Reshaping a nanobody against an archaeal thioredoxin domain

The starting design is a nanobody whose loops lie along an exposed strand of a thioredoxin domain-containing protein from unclassified Candidatus Altiarchaeales.

Target sequence: MSELKIEVFTSPTCPHCPGAVRATKKLLEDHPELTDCVKWREMNTGTPEGRRNAQKYEIRTVPTIILTNSSNEKGGINGTPTQEKYLNIVYEMLGKEMPKAEKPGETTRKKSFIQQLFKK

Starting nanobody: QVQLQESGGGLVQAGGSLRLSCAASGTTFRIFLTGWYRQAPGKERELVAGITSGGSTDYADSVKGRFTISRDNAKNTVYLQMNSLKPEDTAVYYCAVNTWITGGRPGPFEYWGQGTQVTVSS

Modelled complex:
């Protein structure tokens, strides 16, 4: 069984939703080590299943990404994350350490996100 | 629906220490961001410490070096260790959490605890 399930919630009229689908595909293409433990699907809210699951998770906007790990813990992302942020969240939800910090987009300071809470 | 319970407040003399706890329940969603706020009478609520699920932390300048925020992953609990307490630290302390990550800036917080009183006597 996969250790992580990713559901990308979309709607038929959502102009930004194709970007979330592309970002998810790119993440797995660029990180083939994840393909044995991560599965994903699009959840179109125009379908009965997509609508039911969007209501279950109280999704109010699209695109929205829901991650579920093997212990049934869930993570939620509103909008489309950057590849760096998406990868960080995936590994966090898996409970695994990333292989390397070699991407030029990752800062050496992990406090950049948390610093934004403080008005400085 | 996330429920937050603060504990560990009380009365302490200046120079003393307290450890606040924030226990979360009622959700299968991971808490990605936790903040500790405080509000003294007649003042605006202020953020004093924050921590991400990945362990990144930051603090208000007024508490740096005295306060430490930490997580216990196994207990789904966040702590605020408050050392070298001063009378001006007297306030109701609130924990706040988000279970969602946005593509933009963090906050505002979705869920708030009821608060715990900290009183520092001179």
């Amino acid at each position: 069984m996969s250790e992580l399930k990713i559901e990308v919630f979309t709607s038929p009229t959502c102009p930004h939703c194709p970007g979330a689908v592309r970002a998810t595909k790119k993440l797995l293409e660029d990180h083939p080590e994840l393909t044995d433990c991560v599965k994903w699907r699009e959840m179109n809210t125009g379908t009965p299943e997509g609508r039911r699951n969007a209501q279950k998770y109280e999704i109010r906007t699209v695109p929205t990404i829901i991650l579920t790990n093997s212990s049934n813990e869930k993570g939620g992302i509103n909008g489309t994350p950057t590849q760096e942020k998406y990868l960080n969240i995936v590994y966090e939800m898996l409970g695994k350490e990333m292989p390397k910090a070699e991407k030029p987009g990752e800062t050496t300071r992990k406090k950049s996100f948390i610093q934004q809470l403080f008005k400085k | 629906q996330v429920q937050l319970q603060e504990s560990g407040g009380g009365l302490v003399q200046a120079g003393g220490s307290l450890r606040l706890s924030c226990a979360a329940s009622g959700t299968t969603f991971r808490i990605f961001l936790t903040g500790w706020y405080r509000q003294a009478p007649g003042k605006e609520r202020e953020l004093v410490a924050g921590i991400t699920s990945g362990g990144s932390t930051d603090y208000a300048d007024s508490v740096k070096g005295r306060f430490t925020i930490s997580r216990d992953n196994a207990k789904n609990t966040v702590y605020l260790q408050m050392n070298s307490l001063k009378p001006e630290d007297t306030a109701v302390y609130y924990c706040a959490v988000n279970t969602w990550i946005t593509g933009g800036r963090p906050g505002p917080f979705e869920y708030w605890g009821q608060g715990t009183q900290v009183t520092v006597s001179s």

Numbering runs sequentially along each chain, with no antibody scheme. The binder's CDR1 and CDR3 loops form backbone hydrogen bonds with the target's K74, G76 and N78, while CDR2 and the framework meet the target's helix bearing I114, L117 and F118. All structures and outcomes here are computed, with each effect based on a model's assessment of the interface rather than a measurement. Replacements are always in the binder, and the residues they touch belong to the target.

Round one replaces G with L at position 103 in CDR3, where the backbone hydrogen bonds to N78. The variant's predicted binding falls far short of the starting design's, and the model cannot place it reliably. The loop may need glycine's small size or flexibility here.

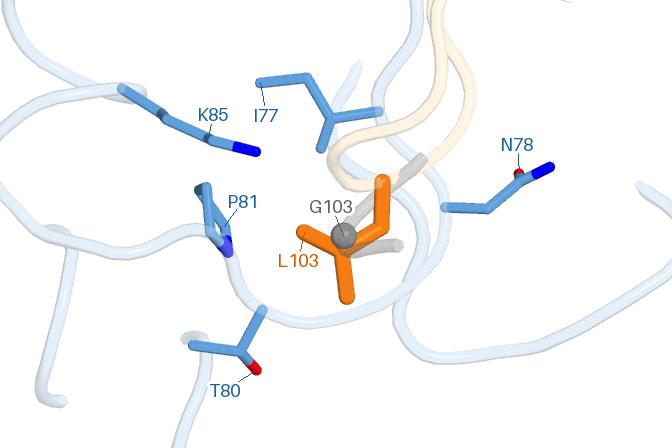
G to L at position 103 near target N78, T80 and K85, with the old side chain gray, the new one orange and target residues blue. These views use one predicted model apiece and draw its polar contacts as dashes; some don't hold up in repeat predictions, and the text doesn't count them.

Round two combines F to M at position 29, T to I at 102 and F to Y at 109. F29 rests against I66, K74 and G75, T102 grazes N78 and K85, and F109 meets L117. Predicted affinity drops sharply. No dependable pose emerges, and the blame cannot be divided.

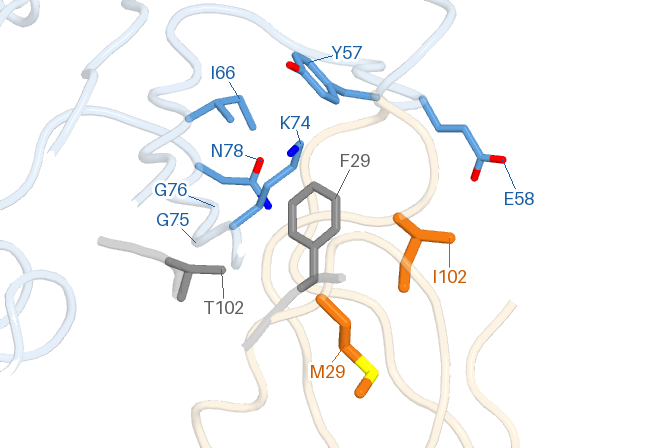
F to M at 29 and T to I at 102, overlaid on the earlier pose near target I66, K74 and N78.

Round three makes T to S at position 52, I to P at 101 and F to W at 109. T52 touches I114, F109 touches L117, and I101 contacts I89 while hydrogen bonding to G76 and N78. The model suggests much looser binding, with no settled arrangement. Proline lacks a backbone NH and could disrupt the strand pairing, though it is not tested alone.

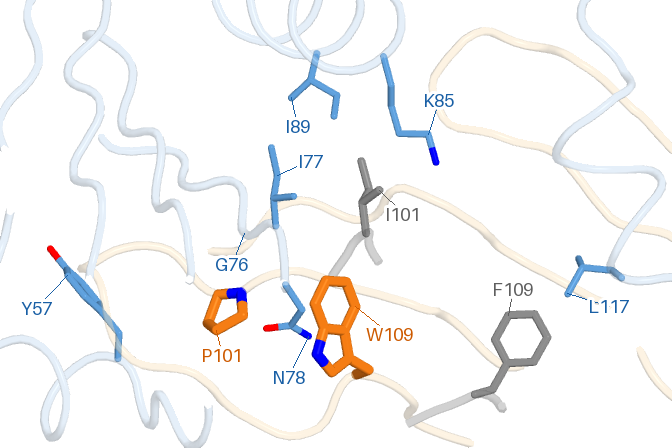
I to P at 101 and F to W at 109, overlaid on the earlier pose near target G76, N78 and L117.

Round four changes F to W at position 29, the CDR1 ring beside I66, K74 and G75. Next to the starting design, the variant is predicted to bind better, and it becomes the working design. Tryptophan keeps those contacts and adds Y57, so its broader ring probably covers this patch more fully.

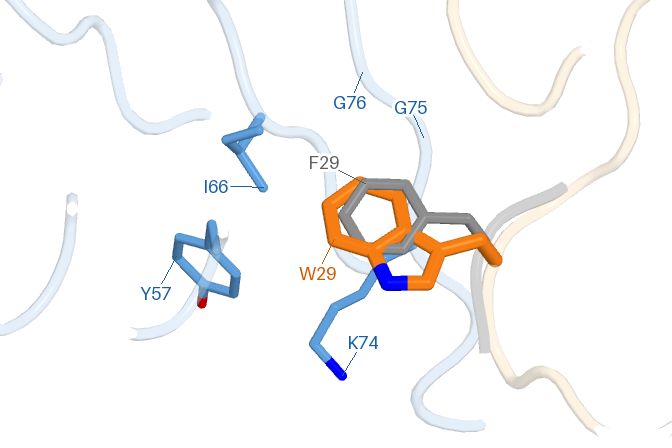
F to W at 29 beside target Y57, I66 and K74.

Round five tries R to Y at position 30. The arginine forms salt bridges with E73 and E92, touches M93 and pairs its backbone with K74. Predicted binding suffers badly. Tyrosine keeps the K74 bond and reaches E92's backbone, but both salt bridges go, as do the binder's W29 contact with Y57 and S56 contact with I114. Together these losses may explain the drop.

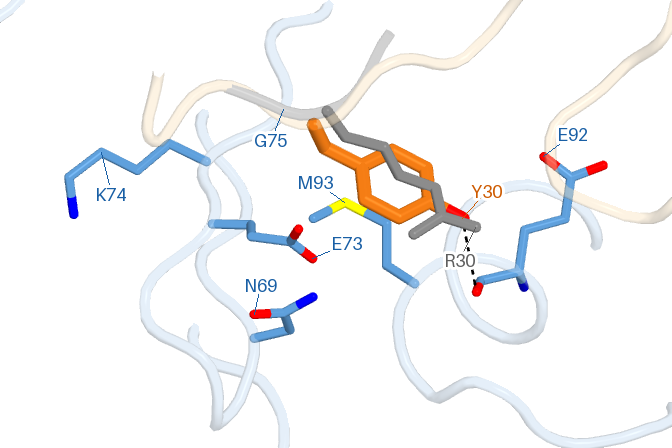
R to Y at 30 beside target E73, E92 and M93.

Round six pairs W to R at position 29 with G to A at 104. W29 spans Y57, I66, K74 and G75, while G104 skims K85 and F113. In the model, the variant greatly underperforms the working design. R29 holds only K74, A104 brushes Q116, and the binder's G103 gains a hydrogen bond to K85. Lost aromatic packing is a plausible cause, though alanine may contribute.

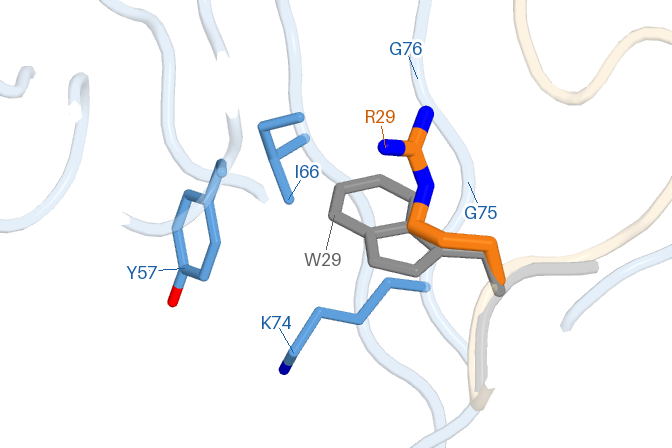
W to R at 29 near target Y57, I66 and K74.

Round seven brings W to F at position 100 and R to G at 105. W100 lies against T64, I66, G76 and N78, and R105 only brushes F113 and Q116. Predicted affinity rises, and both replacements join the working design. F100 keeps those contacts and also reaches I77, while G105 remains peripheral. A smaller ring may fit more neatly, or glycine may relax the loop.

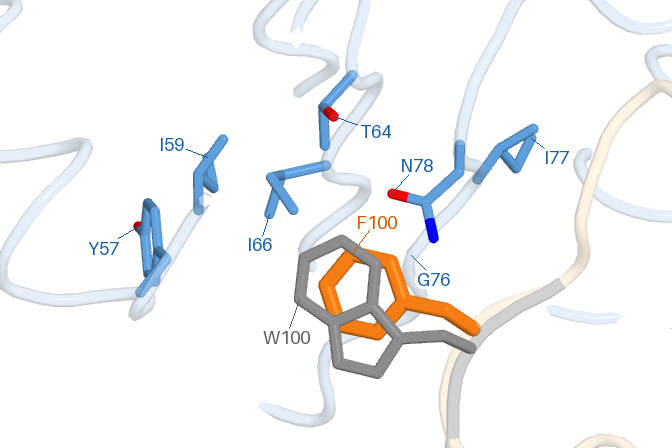
W to F at 100 beside target T64, I66 and I77.

Round eight returns to R to Y at position 30, again replacing the salt bridge partner of E73 and E92. The modeled complex suggests looser binding. Y30 hydrogen bonds to E92, and the binder's F32, G54 and T99 gain contacts with M93, E92 and G76 respectively, while F100 loses I77. These gains apparently do not offset the missing charge pairs in this setting.

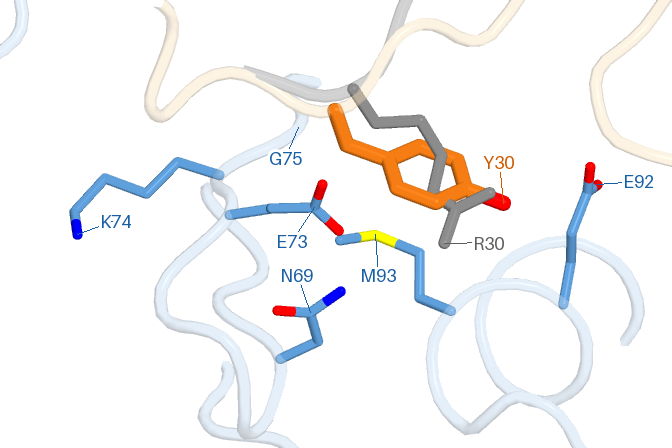
R to Y at 30 near target E73, K74 and E92.

Round nine makes Y to L at position 59 and F to W at 100. Y59 grazes F118, and F100 covers T64, I66 and G76 through N78. Next to the working design, the variant is expected to bind worse. L59 lightly touches F118 and K120, and W100 meets the same residues as phenylalanine, so the contacts offer little explanation.

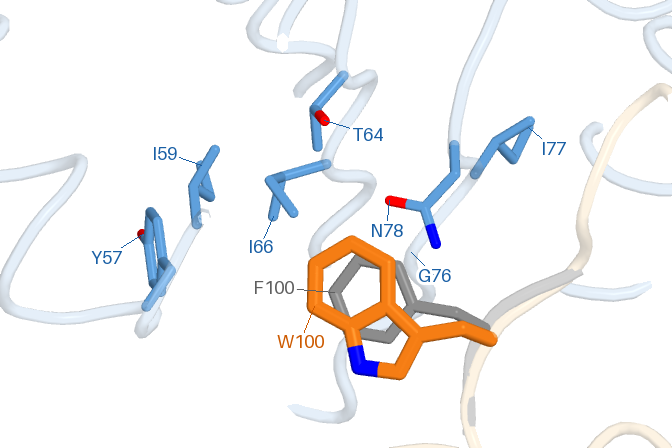
F to W at 100 beside target T64, I66 and N78.

Round ten combines W to F at position 29, F to W at 100 and I to V at 101. The two rings flank I66, and I101 touches I89 and F113 while pairing with the strand. Predicted binding suffers. Both new rings keep their predecessors' partners, and V101 keeps its backbone bonds but loses F113. The rings may fit less well when swapped, though valine could also matter.

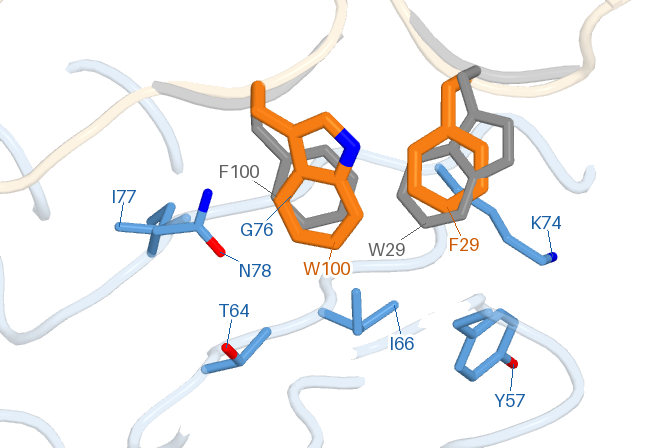
W to F at 29 and F to W at 100 around target Y57, I66 and G76.

Round eleven makes W to R at position 29, T to F at 99 and F to W at 100. W29 and F100 cover the patch around I66, and T99 just reaches G76. Computed binding trails the working design by a wide margin, and the pose is uncertain. Arginine may again suit the patch poorly, but the other replacements cloud that reading.

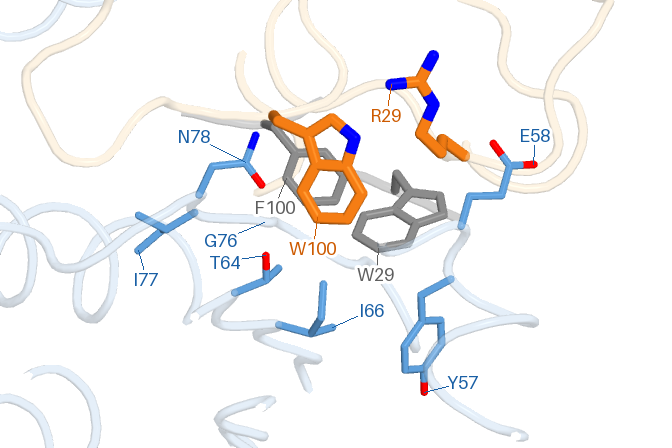
W to R at 29 and F to W at 100 near target Y57, T64 and I66.

Round twelve changes F to L at position 100, where the ring contacts T64, I66 and G76 through N78. Predicted affinity falls steeply. Leucine retains only G76, which suggests that this surface needs a broad, flat side chain as well as a hydrophobic one.

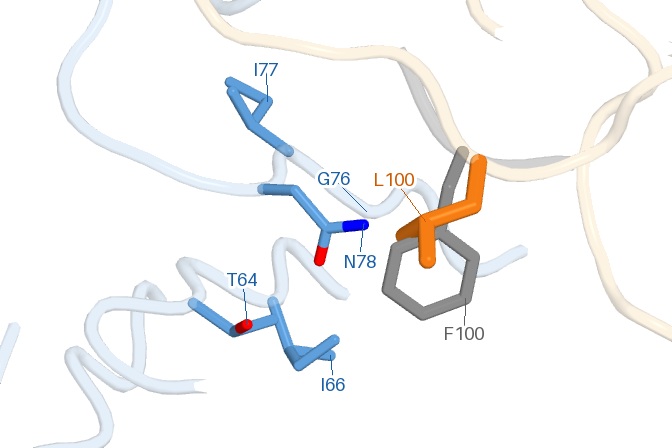
F to L at 100 near target T64, I66 and G76.

Round thirteen tries W to Y at position 29, against Y57, I66, K74 and G75. The model suggests that binding loosens greatly. Tyrosine keeps the other partners but trades packing against Y57 for a hydrogen bond to its backbone. The hydroxyl may be costly to bury here, though the contacts hardly explain so large a drop.

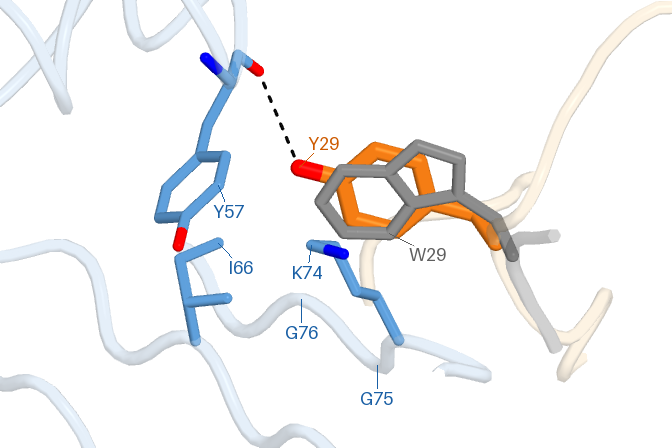
W to Y at 29 beside target Y57, I66 and G75.

Round fourteen combines R to Y at position 30, S to G at 53 and I to V at 101. R30 forms its salt bridges with E73 and E92, S53 hydrogen bonds to E92, and I101 touches I89 and F113. The variant is predicted to bind better, and all three enter the working design.

Y30 now both lies against E92 and hydrogen bonds to it, G53 hardly reaches it, and V101 exchanges I89 for I77. The binder's G54 bonds to E92 and F32 gains G76 and M93, while F100 loses I77 and N78. Since tyrosine alone lowers predicted binding twice, removing the serine may give it room around E92, but no variant isolates that effect.

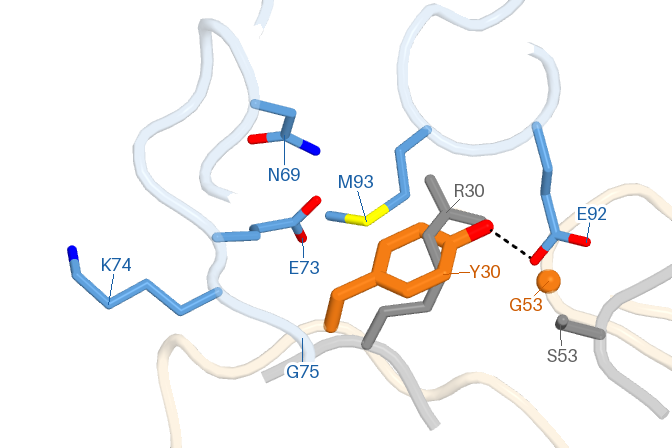
R to Y at 30 and S to G at 53 near target E73, E92 and M93.

Round fifteen makes G to V at position 50, F to Q at 100 and P to R at 106. G50 skims I114 and F118, F100 meets I66 and G76, and P106 sits against F113, Q116 and L117. Predicted binding suffers heavily. V50 presses against I114 and F118, but Q100 trades I66 for a hydrogen bond to N78, and R106 finds no lasting partner. The binder's V101 and F109 also lose F113 and L117 respectively, so reduced hydrophobic contact is a likely cause.

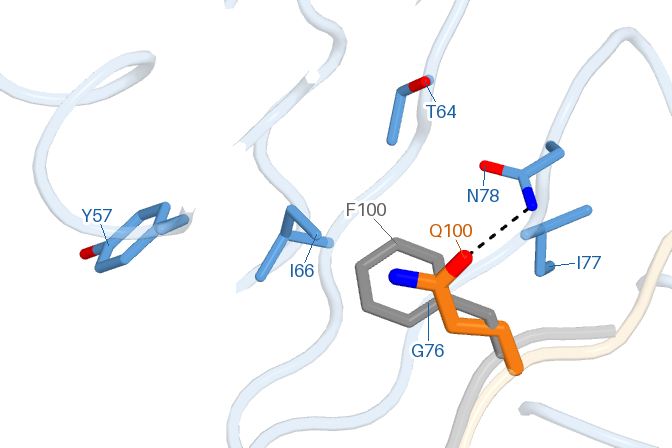
F to Q at 100 near target I66, G76 and N78.

Round sixteen changes N to S at position 98, a CDR3 residue with no consistent target contact. The variant underperforms the working design in the model. Serine also stays clear of the target, and F100 regains N78, so the contacts leave the decline unexplained. Asparagine may help shape the loop.

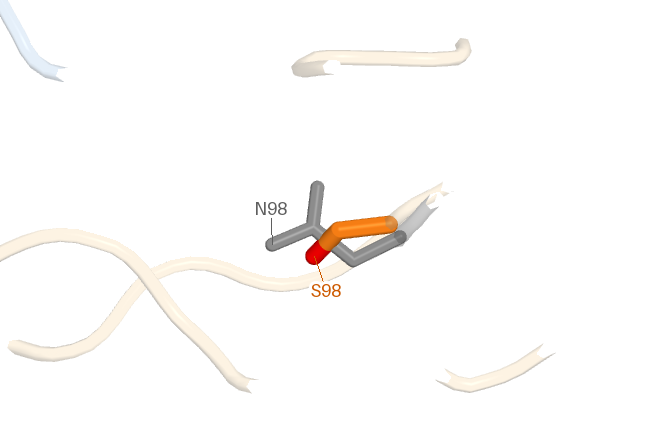
N to S at 98, with no target residue close enough to draw.

The best design is the one from round fourteen, carrying W29, Y30, G53, F100, V101 and G105. Its modeled interface is confident, and its predicted binding is far better than the starting design's.

Final nanobody: QVQLQESGGGLVQAGGSLRLSCAASGTTWYIFLTGWYRQAPGKERELVAGITGGGSTDYADSVKGRFTISRDNAKNTVYLQMNSLKPEDTAVYYCAVNTFVTGGGPGPFEYWGQGTQVTVSS

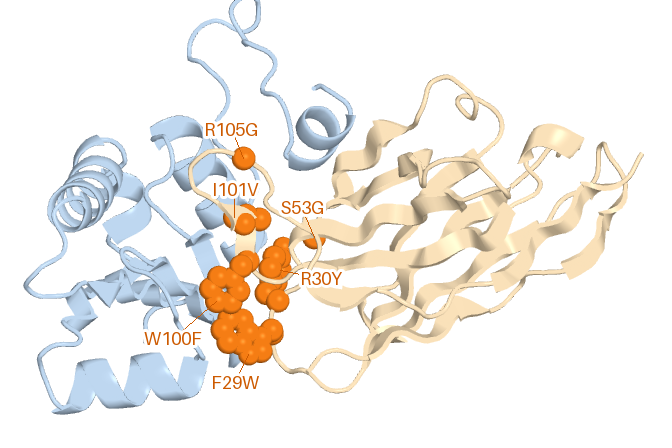
The final complex, with the target pale blue, the binder pale orange and the changed side chains as orange spheres.

The predictions favor a binder that pairs its backbone with the target's K74, G76 and N78 through positions 30, 99, 101 and 103, and covers the patch around I66 with two aromatic rings, preferably W29 and F100. Facing the target's E73 and E92, they favor arginine at 30, or tyrosine when G53 and V101 accompany it. The binder's L33, L47, P106 and F109 supply hydrophobic contact with the target helix running from F113 to F118.

The model disfavors tyrosine at 29, leucine at 100 or 103, and serine at 98. Arginine at 29 or 106, glutamine at 100 and proline at 101 also look risky, though each appears only alongside other replacements.